Designing a minibinder for a bacterial HEAT repeat protein

How does a small protein cover a surface that is oily in one place and charged right next door? That is the problem posed by this site on a bacterial HEAT repeat domain-containing protein. Its helices display aromatic rings and leucines, interspersed with acidic and basic groups. Covering the first kind is generally rewarding, while taking water away from the second has a price.

The target sequence is: MRRAVTEGLRIWTSRDYFKQHPEIAVQLLSKLNDDESEYVRKSVGNALKDISKKHEKLVINELEQWDLSKKTINQVYKYAMKYIQKKGGHAL

The starting binder, 88 residues long, is: NNPLDNPTEAEREEAFERVARTFLEMAAEAAGVSLSVIEEVERRARRMGMTAAELFDEFMSRPENAELGPAEAFRRFVAFVEEVEAAQ

Co-folded model of the target and the binder:
Amino acid sequence: MRRAVTEGLRIWTSRDYFKQHPEIAVQLLSKLNDDESEYVRKSVGNALKDISKKHEKLVINELEQWDLSKKTINQVYKYAMKYIQKKGGHAL
Amino acid sequence: NNPLDNPTEAEREEAFERVARTFLEMAAEAAGVSLSVIEEVERRARRMGMTAAELFDEFMSRPENAELGPAEAFRRFVAFVEEVEAAQ
């Protein structure tokens, strides 16, 4: 069994390539935000959350374009925003 | 029993393949080439008993490829697949 194959989406977004190209990582993840697999959708949201820790504006700008009326996309959005919302919720 | 935190091996492999295909499409577009080039890469991979995603993962694991923009990464990946097949 190959570790890279079994770790799917996380192995791609943790590679140095995507760390050096966060805009490409965000574009890739956005194309998968309504994937038929719940596993993929959760992984997309968590990956965007991790990227948002250093690239908050980049992630927010992308998320603002999403159609949140669709339940699956809204759930990914909630995962993706967890870091930003927690940080903002304690600011005042 | 199919919780989100416990995907099957098949689900993991399918996700791995879809993510790789999605990137390759983005990269081919950046390179200004037809998606048929990806289909040829897939055919070559199958002749080797592999998938394009597996070959792309090997390509991306090489540090010299980490600095490439998407268009150049795509062109170099196509060449890499041809080279690997020729060495079979």
């Amino acid at each position: 069994m190959r570790r890279a194959v079994t770790e799917g989406l996380r192995i791609w977004t943790s590679r140095d390539y995507f760390k050096q190209h966060p805009e490409i990582a965000v574009q890739l993840l956005s194309k998968l935000n309504d994937d038929e697999s719940e596993y993929v959708r959760k992984s997309v949201g968590n990956a965007l959350k991790d990227i948002s820790k250093k690239h908050e504006k980049l992630v927010i700008n992308e998320l603002e374009q999403w159609d949140l009326s669709k339940k699956t996309i809204n759930q990914v959005y909630k995962y993706a925003m967890k870091y930003i919302q927690k940080k903002g919720g304690h600011a005042l | 029993n199919n919780p989100l935190d416990n995907p099957t091996e098949a689900e993991r492999e399918e996700a791995f393949e879809r993510v790789a295909r999605t990137f390759l499409e983005m990269a081919a577009e950046a390179a200004g080439v037809s998606l048929s080039v990806i289909e040829e890469v897939e055919r070559r991979a199958r002749r080797m008993g592999m998938t394009a995603a597996e070959l792309f993962d090997e390509f991306m694991s090489r540090p010299e490829n980490a600095e490439l923009g998407p268009a150049e990464a795509f062109r170099r990946f196509v060449a890499f697949v041809e080279e690997v097949e020729a060495a079979q």

Every structure here is computed, and every verdict on binding comes from a prediction about the interface rather than a measurement.

In the starting model, binder helix 1 lies along target W12, L28, L32 and Y39, while helix 3 and the following loop meet target W12, R15, Y17 and H21. Each design below mutates the best binder so far, called the reference, and is compared with it. The starting binder is the first reference.

1. What does E11->D/T22->D do to binder helix 1? E11 only grazes target Y39, while T22 rests against target L28, K31 and L32. The modelled interaction gets weaker. D11 brushes target S37, D22 hardly reaches the leucines, and the salt bridges from binder D5 and R18 to target K42 and E36 disappear. A carboxylate probably suits the leucine patch less well than threonine with its methyl group, though the two mutations are not separated.

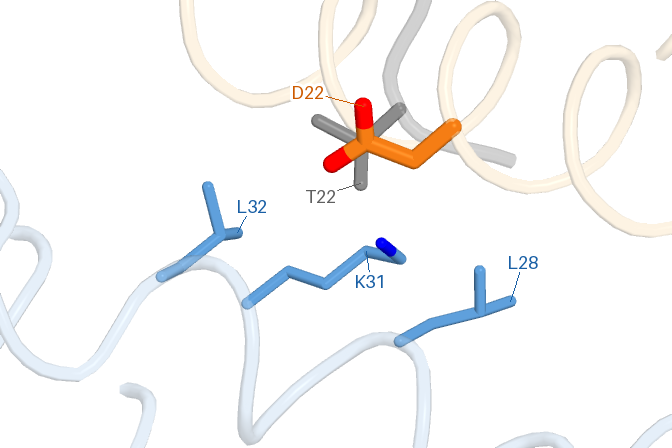
T22->D beside target L28, K31 and L32, with the old side chain in gray, the new one in orange and target residues in blue. These views use one predicted model apiece and draw its polar contacts as dashes; the discussion ignores those that don't recur across predictions.

2. How does V19->A fare in the middle of that helix? The valine sits among target L9, W12, L28 and L32. The calculation finds little difference, and the reference stays. Alanine keeps only target W12, while binder R18 picks up target L32. That may compensate in part, but the contacts do not fully explain the tolerance.

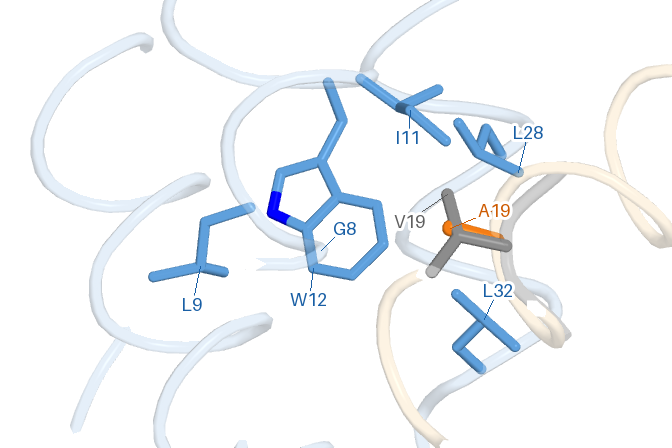
V19->A among target residues including L9, W12, L28 and L32.

3. What happens when M26->Y places a ring farther along helix 1? The methionine lies across target Q27, L28 and K31. This mutation is disfavored by the calculation. Tyrosine keeps target L28 and reaches I24, but gives up Q27 and K31. A flexible chain plausibly follows this stretch of target helix better than a rigid ring can.

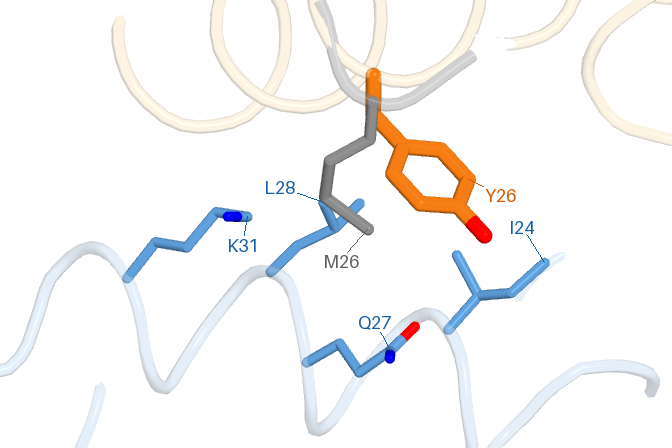
M26->Y with target I24, Q27, L28 and K31.

4. Does removing a charge from helix 3 with E54->I matter? The glutamate leans against target R2. The modelled interaction is about as strong as before, so E54 stays. Isoleucine touches target R3 instead. The glutamate has no salt bridge to the target, which may be why its charge is dispensable.

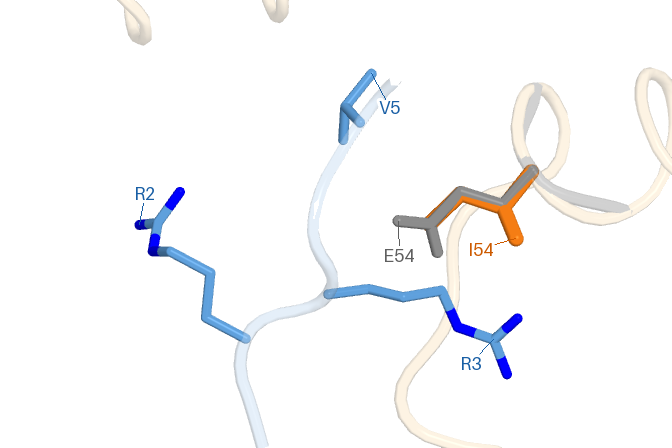
E54->I with target R2, R3 and V5.

5. What comes of A15->S/F56->H, which makes two positions more polar? A15, in helix 1, meets target Y39, and F56, in helix 3, meets target W12. The pair is computed to be strongly unfavorable. The binder can no longer be placed reliably on the target, so there are no new contacts to read. Burying polar groups against these rings may be costly, but either mutation could be responsible.

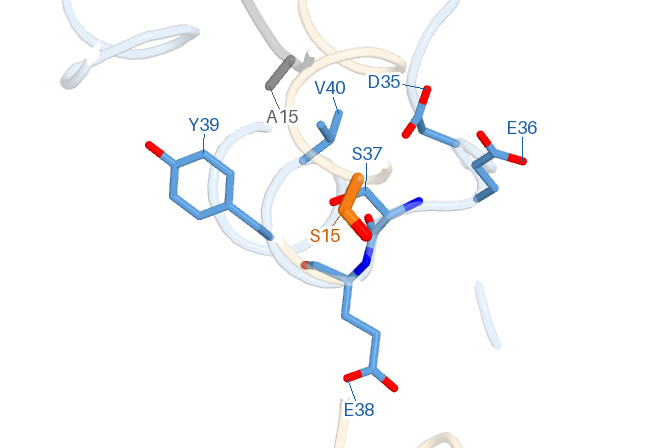
A15->S, laid onto the reference pose, with target D35 through V40.

6. How much does L68->M change in the loop after helix 3? L68 forms backbone hydrogen bonds with target Y17 and H21. The computed effect is negligible, and leucine is retained. Methionine makes the same bonds, as one might expect when the main chain does the work, although binder L4 and V19 lose touch with target K42 and L32, respectively.

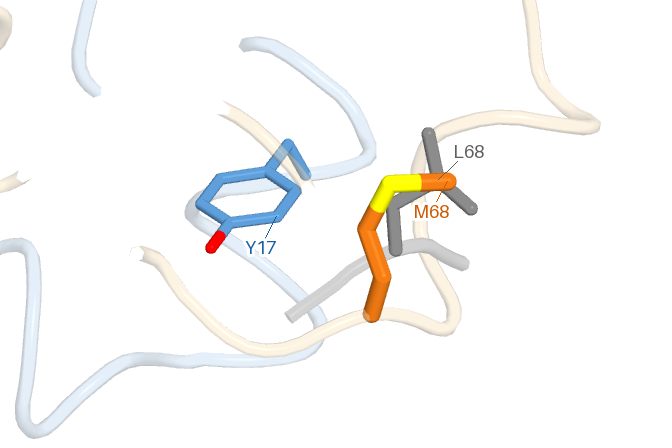
L68->M next to target Y17.

7. What does L4->E do in the binder's N-terminal loop? The leucine touches target E38 and K42. The calculation has no real preference, leaving the reference in place. Glutamate contacts target E38, Y39 and K42, with its charge close to the like charge of E38. Attraction to the lysine may offset that repulsion, or this loop may simply contribute little.

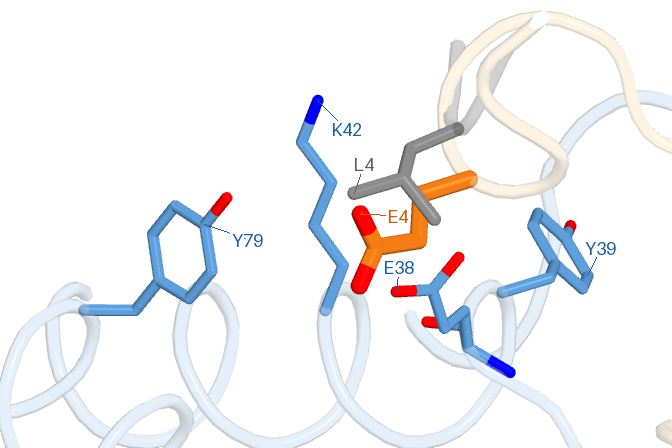
L4->E with target E38, Y39, K42 and Y79.

8. Where does F16->W/E67->N lead? F16, in helix 1, nestles against target V5 and W12, while loop residue E67 skims target Q20 and H21. The modelled interaction holds steady, and neither mutation is kept. Both new side chains have the same partners as the old ones, suggesting that position 16 has room for a larger aromatic ring but no evident use for it.

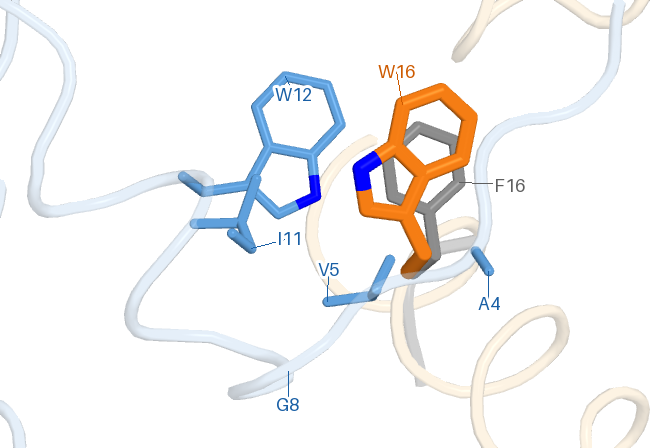
F16->W with target A4, V5, G8, I11 and W12.

9. What about a shorter acid in the N-terminal loop, L4->D? Again the leucine being replaced lies against target E38 and K42. The mutation is computed to be roughly neutral and is set aside. Aspartate has no lasting target contact, and binder L68 loses its backbone hydrogen bond to target H21. Neither that bond nor the leucine's packing appears essential.

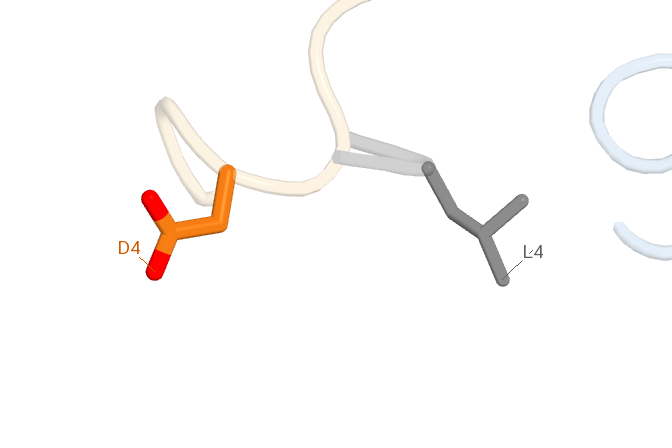
L4->D with the old binder laid onto the new pose and no target residue close enough to draw.

10. How does the interface respond to A53->D in helix 3? The alanine makes only glancing contact with target W12. The calculation strongly disfavors this design and yields no trustworthy bound arrangement. With a single mutation the source is clear, although the mechanism must be inferred: a charge beside the tryptophan may be hard to bury, and aspartate also supports a helix less well than alanine.

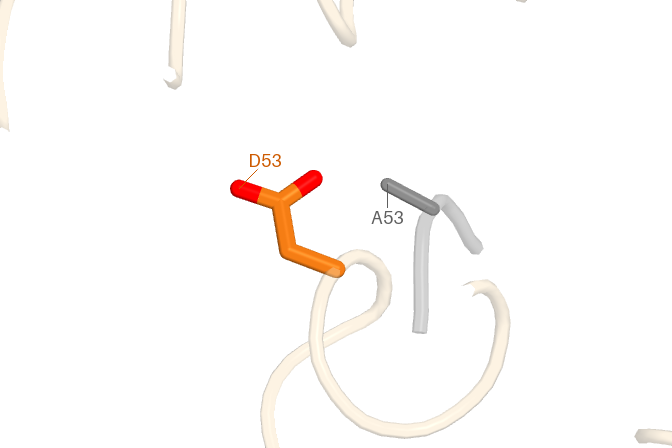
A53->D, with no target residue close enough to draw.

11. What is the effect of E14->Y in helix 1? The glutamate sits near another negative charge, target E36. The modelled interaction gets much stronger, and this design becomes the reference. Tyrosine hydrogen-bonds to target D35 and lies against D35, S37 and V40. It probably helps both by removing repulsion and by offering this acidic loop a hydroxyl donor on a broad ring. Elsewhere, binder F16 gains a backbone hydrogen bond to target W12, binder R18 trades its salt bridge with target E36 for contact with target L32, and binder L68 loses its bond to target H21.

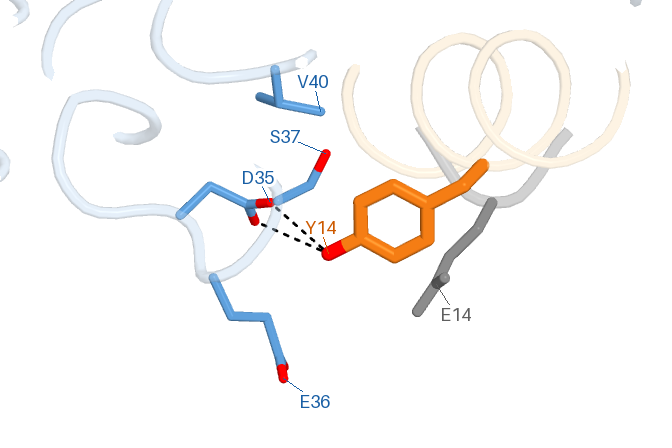
E14->Y with target D35, E36, S37 and V40.

12. With Y14 in place, what does R18->T/M60->L do? R18, in helix 1, touches target L32 and forms a salt bridge with target D35, while M60, in helix 3, rests on target Y17. The computed result is essentially a tie, so the reference stands. Threonine scarcely reaches the arginine's partners, and leucine meets both target W12 and Y17. The salt bridge may be expendable, or the extra packing may mask its loss.

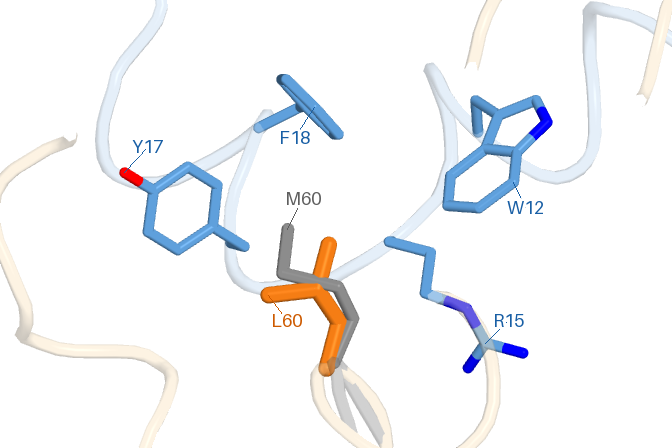
M60->L, one of the paired mutations, with target W12, R15, Y17 and F18.

13. What follows when F16->I/A53->L shifts bulk from helix 1 to helix 3? F16 now contacts target I11 and W12, with a backbone hydrogen bond to the latter, which A53 just brushes. The shift is computed to be unfavorable. L53 does reach target W12, but I16 retains only target I11, and binder V19 loses target L32. Losing the aromatic ring could explain this, as could crowding by the leucine.

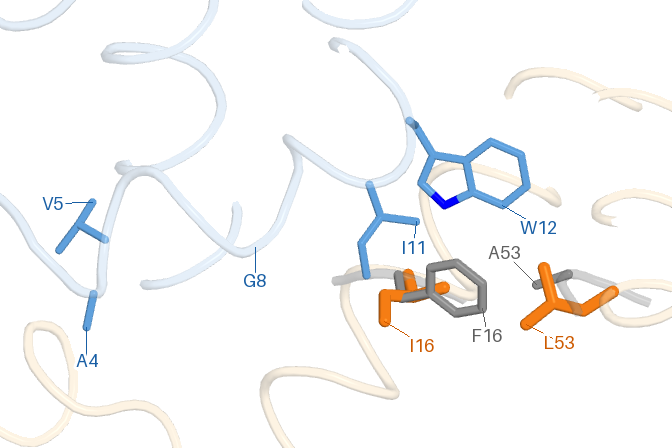
F16->I/A53->L with target A4, V5, G8, I11 and W12.

14. Does an aromatic ring in the N-terminal loop, L4->F, make a difference? In this reference the leucine sits against target Y39 and K42. Predicted binding hardly moves, and the mutation is not adopted. Phenylalanine settles on no target partner, which fits the idea of a loose, peripheral loop.

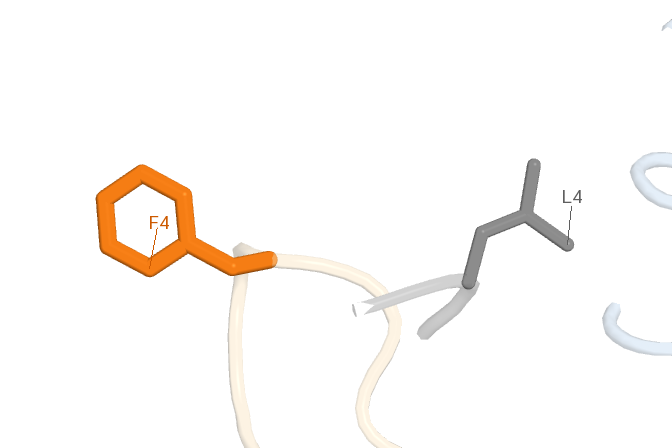
L4->F with the old binder laid onto the new pose and no target residue near enough to show.

15. How does shortening a loop acid with E67->D play out? The glutamate is at the very edge of contact with target Q20 and H21. The calculation rates the two designs about equally, so E67 remains. Aspartate does form a hydrogen bond to target H21, but such a bond may do little more than replace one with water.

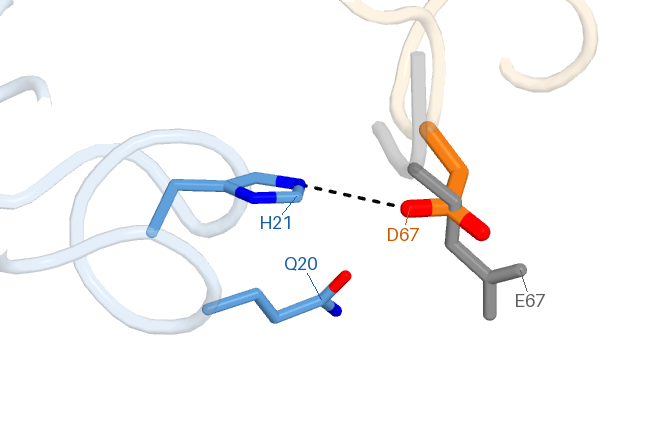
E67->D with target Q20 and H21.

16. What does L4->E do now that the binder carries Y14? The leucine's partners here are target Y39 and K42. The modelled interaction is again largely unchanged, as is the reference. Glutamate keeps both partners without forming a salt bridge to the lysine. The position seems indifferent to whether its side chain is acidic or oily.

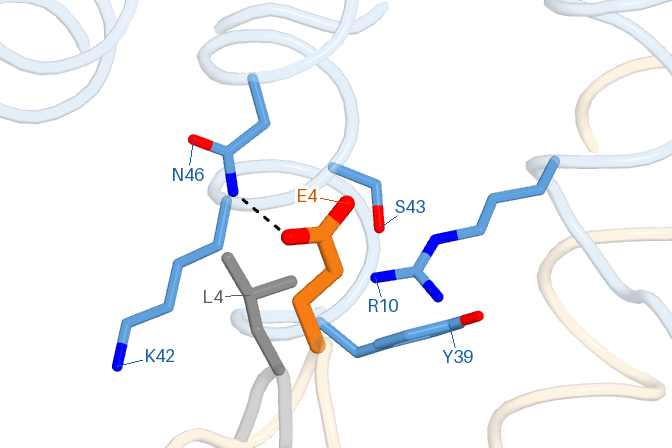
L4->E with target R10, Y39, K42, S43 and N46.

17. What does M60->L do by itself? The methionine in helix 3 contacts target Y17. The swap is neither favored nor disfavored by the calculation and is not carried forward. Leucine touches target W12, Y17 and F18, so more neighbors need not mean stronger predicted binding. This also suggests that the leucine hides no large penalty from R18->T in design 12.

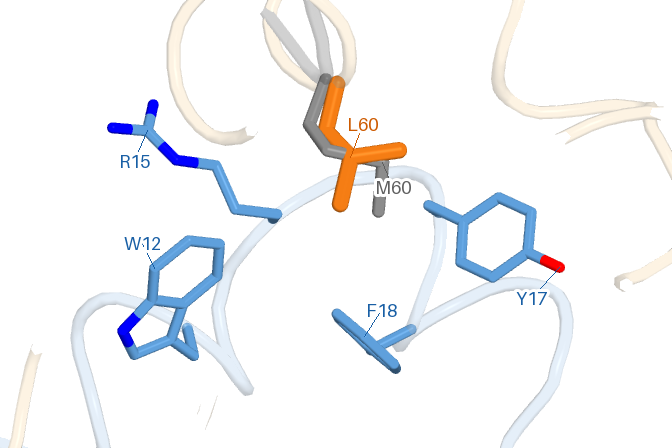
M60->L alone, with target W12, R15, Y17 and F18.

18. What happens when F56->L/A73->F removes a ring from helix 3 and adds one to helix 4? F56 lies on target W12, while A73 hardly reaches target Y17. The pair is favored by the calculation and becomes the new reference. Leucine maintains the contact with target W12, and F73 settles against target Y17. Binder M60 also gains target W12, and binder L68 regains its backbone hydrogen bond to target H21. Fuller coverage of the aromatic patch is a likely reason, though neither mutation can be credited alone.

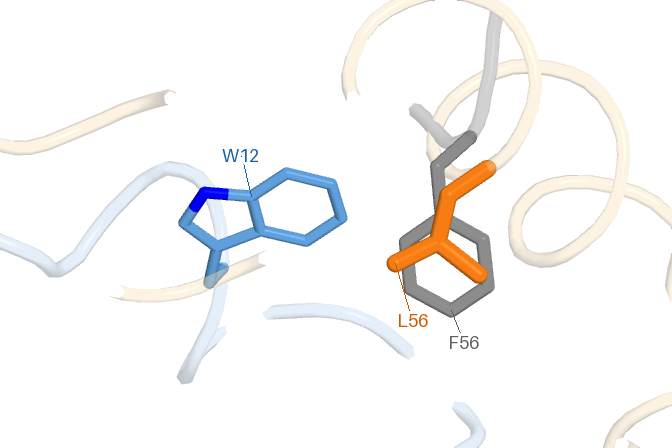
F56->L beside target W12.

19. What results from trimming the loop side chain with L68->A? L68 is linked to target Y17 and H21 by backbone hydrogen bonds. The modelled interaction stays about level, and the reference keeps its leucine. Alanine preserves those bonds just as methionine does, supporting the inference that this position works through its main chain.

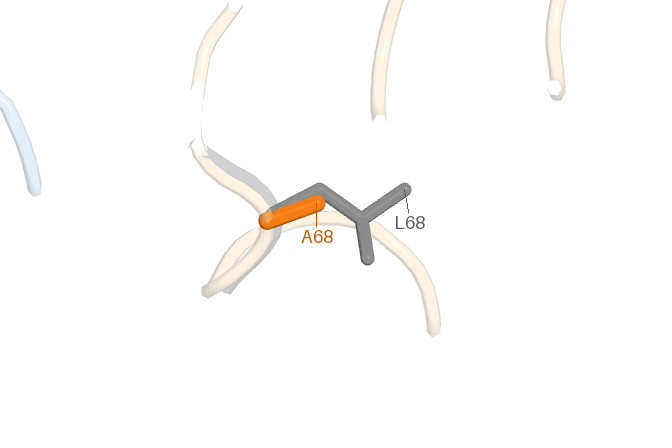
L68->A, with no target residue close enough to draw.

The best of the series is design 18, which carries E14->Y/F56->L/A73->F. Its interface is predicted with confidence, and its modelled interaction is much stronger than that of the starting binder.

Its sequence is: NNPLDNPTEAEREYAFERVARTFLEMAAEAAGVSLSVIEEVERRARRMGMTAAELLDEFMSRPENAELGPAEFFRRFVAFVEEVEAAQ

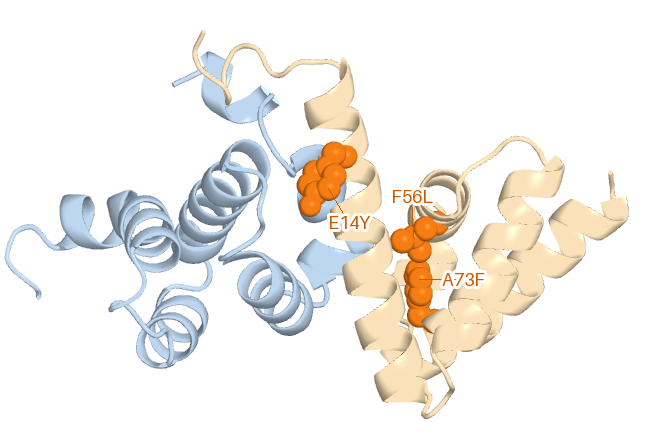
The whole final complex, with the target in pale blue, the binder in pale orange and the side chains from E14->Y/F56->L/A73->F as orange spheres.

So what does this target want? The predictions favor broad nonpolar coverage of its aromatic patch. Binder F16, V19, A20, L56 and M60 surround target W12, while binder F23, M60 and F73 cover target Y17. An aromatic residue appears to suit position 16, methionine or leucine serves at 60, and leucine at 56 is favored together with phenylalanine at 73. Near target L28, the preferred designs keep threonine at 22 and methionine at 26.

At the target's acidic loop, the predictions strongly favor tyrosine over glutamate at binder position 14, the clearest gain from a single mutation. The salt bridge from binder D57 to target R15 is present in both the starting and final models, though untested. Binder positions 4, 54, 67 and 68 tolerate the substitutions tried, as do 18 and 19 despite their contacts.

The calculations disfavor aspartate at 53, where alanine serves, and tyrosine at 26. With less certainty, because the mutations come in pairs, they also argue against an acid at 22 and polar replacements at 15 and 56. Overall, they favor keeping new charges off the hydrophobic face and meeting the acidic loop with an uncharged side chain that can both pack and donate a hydrogen bond.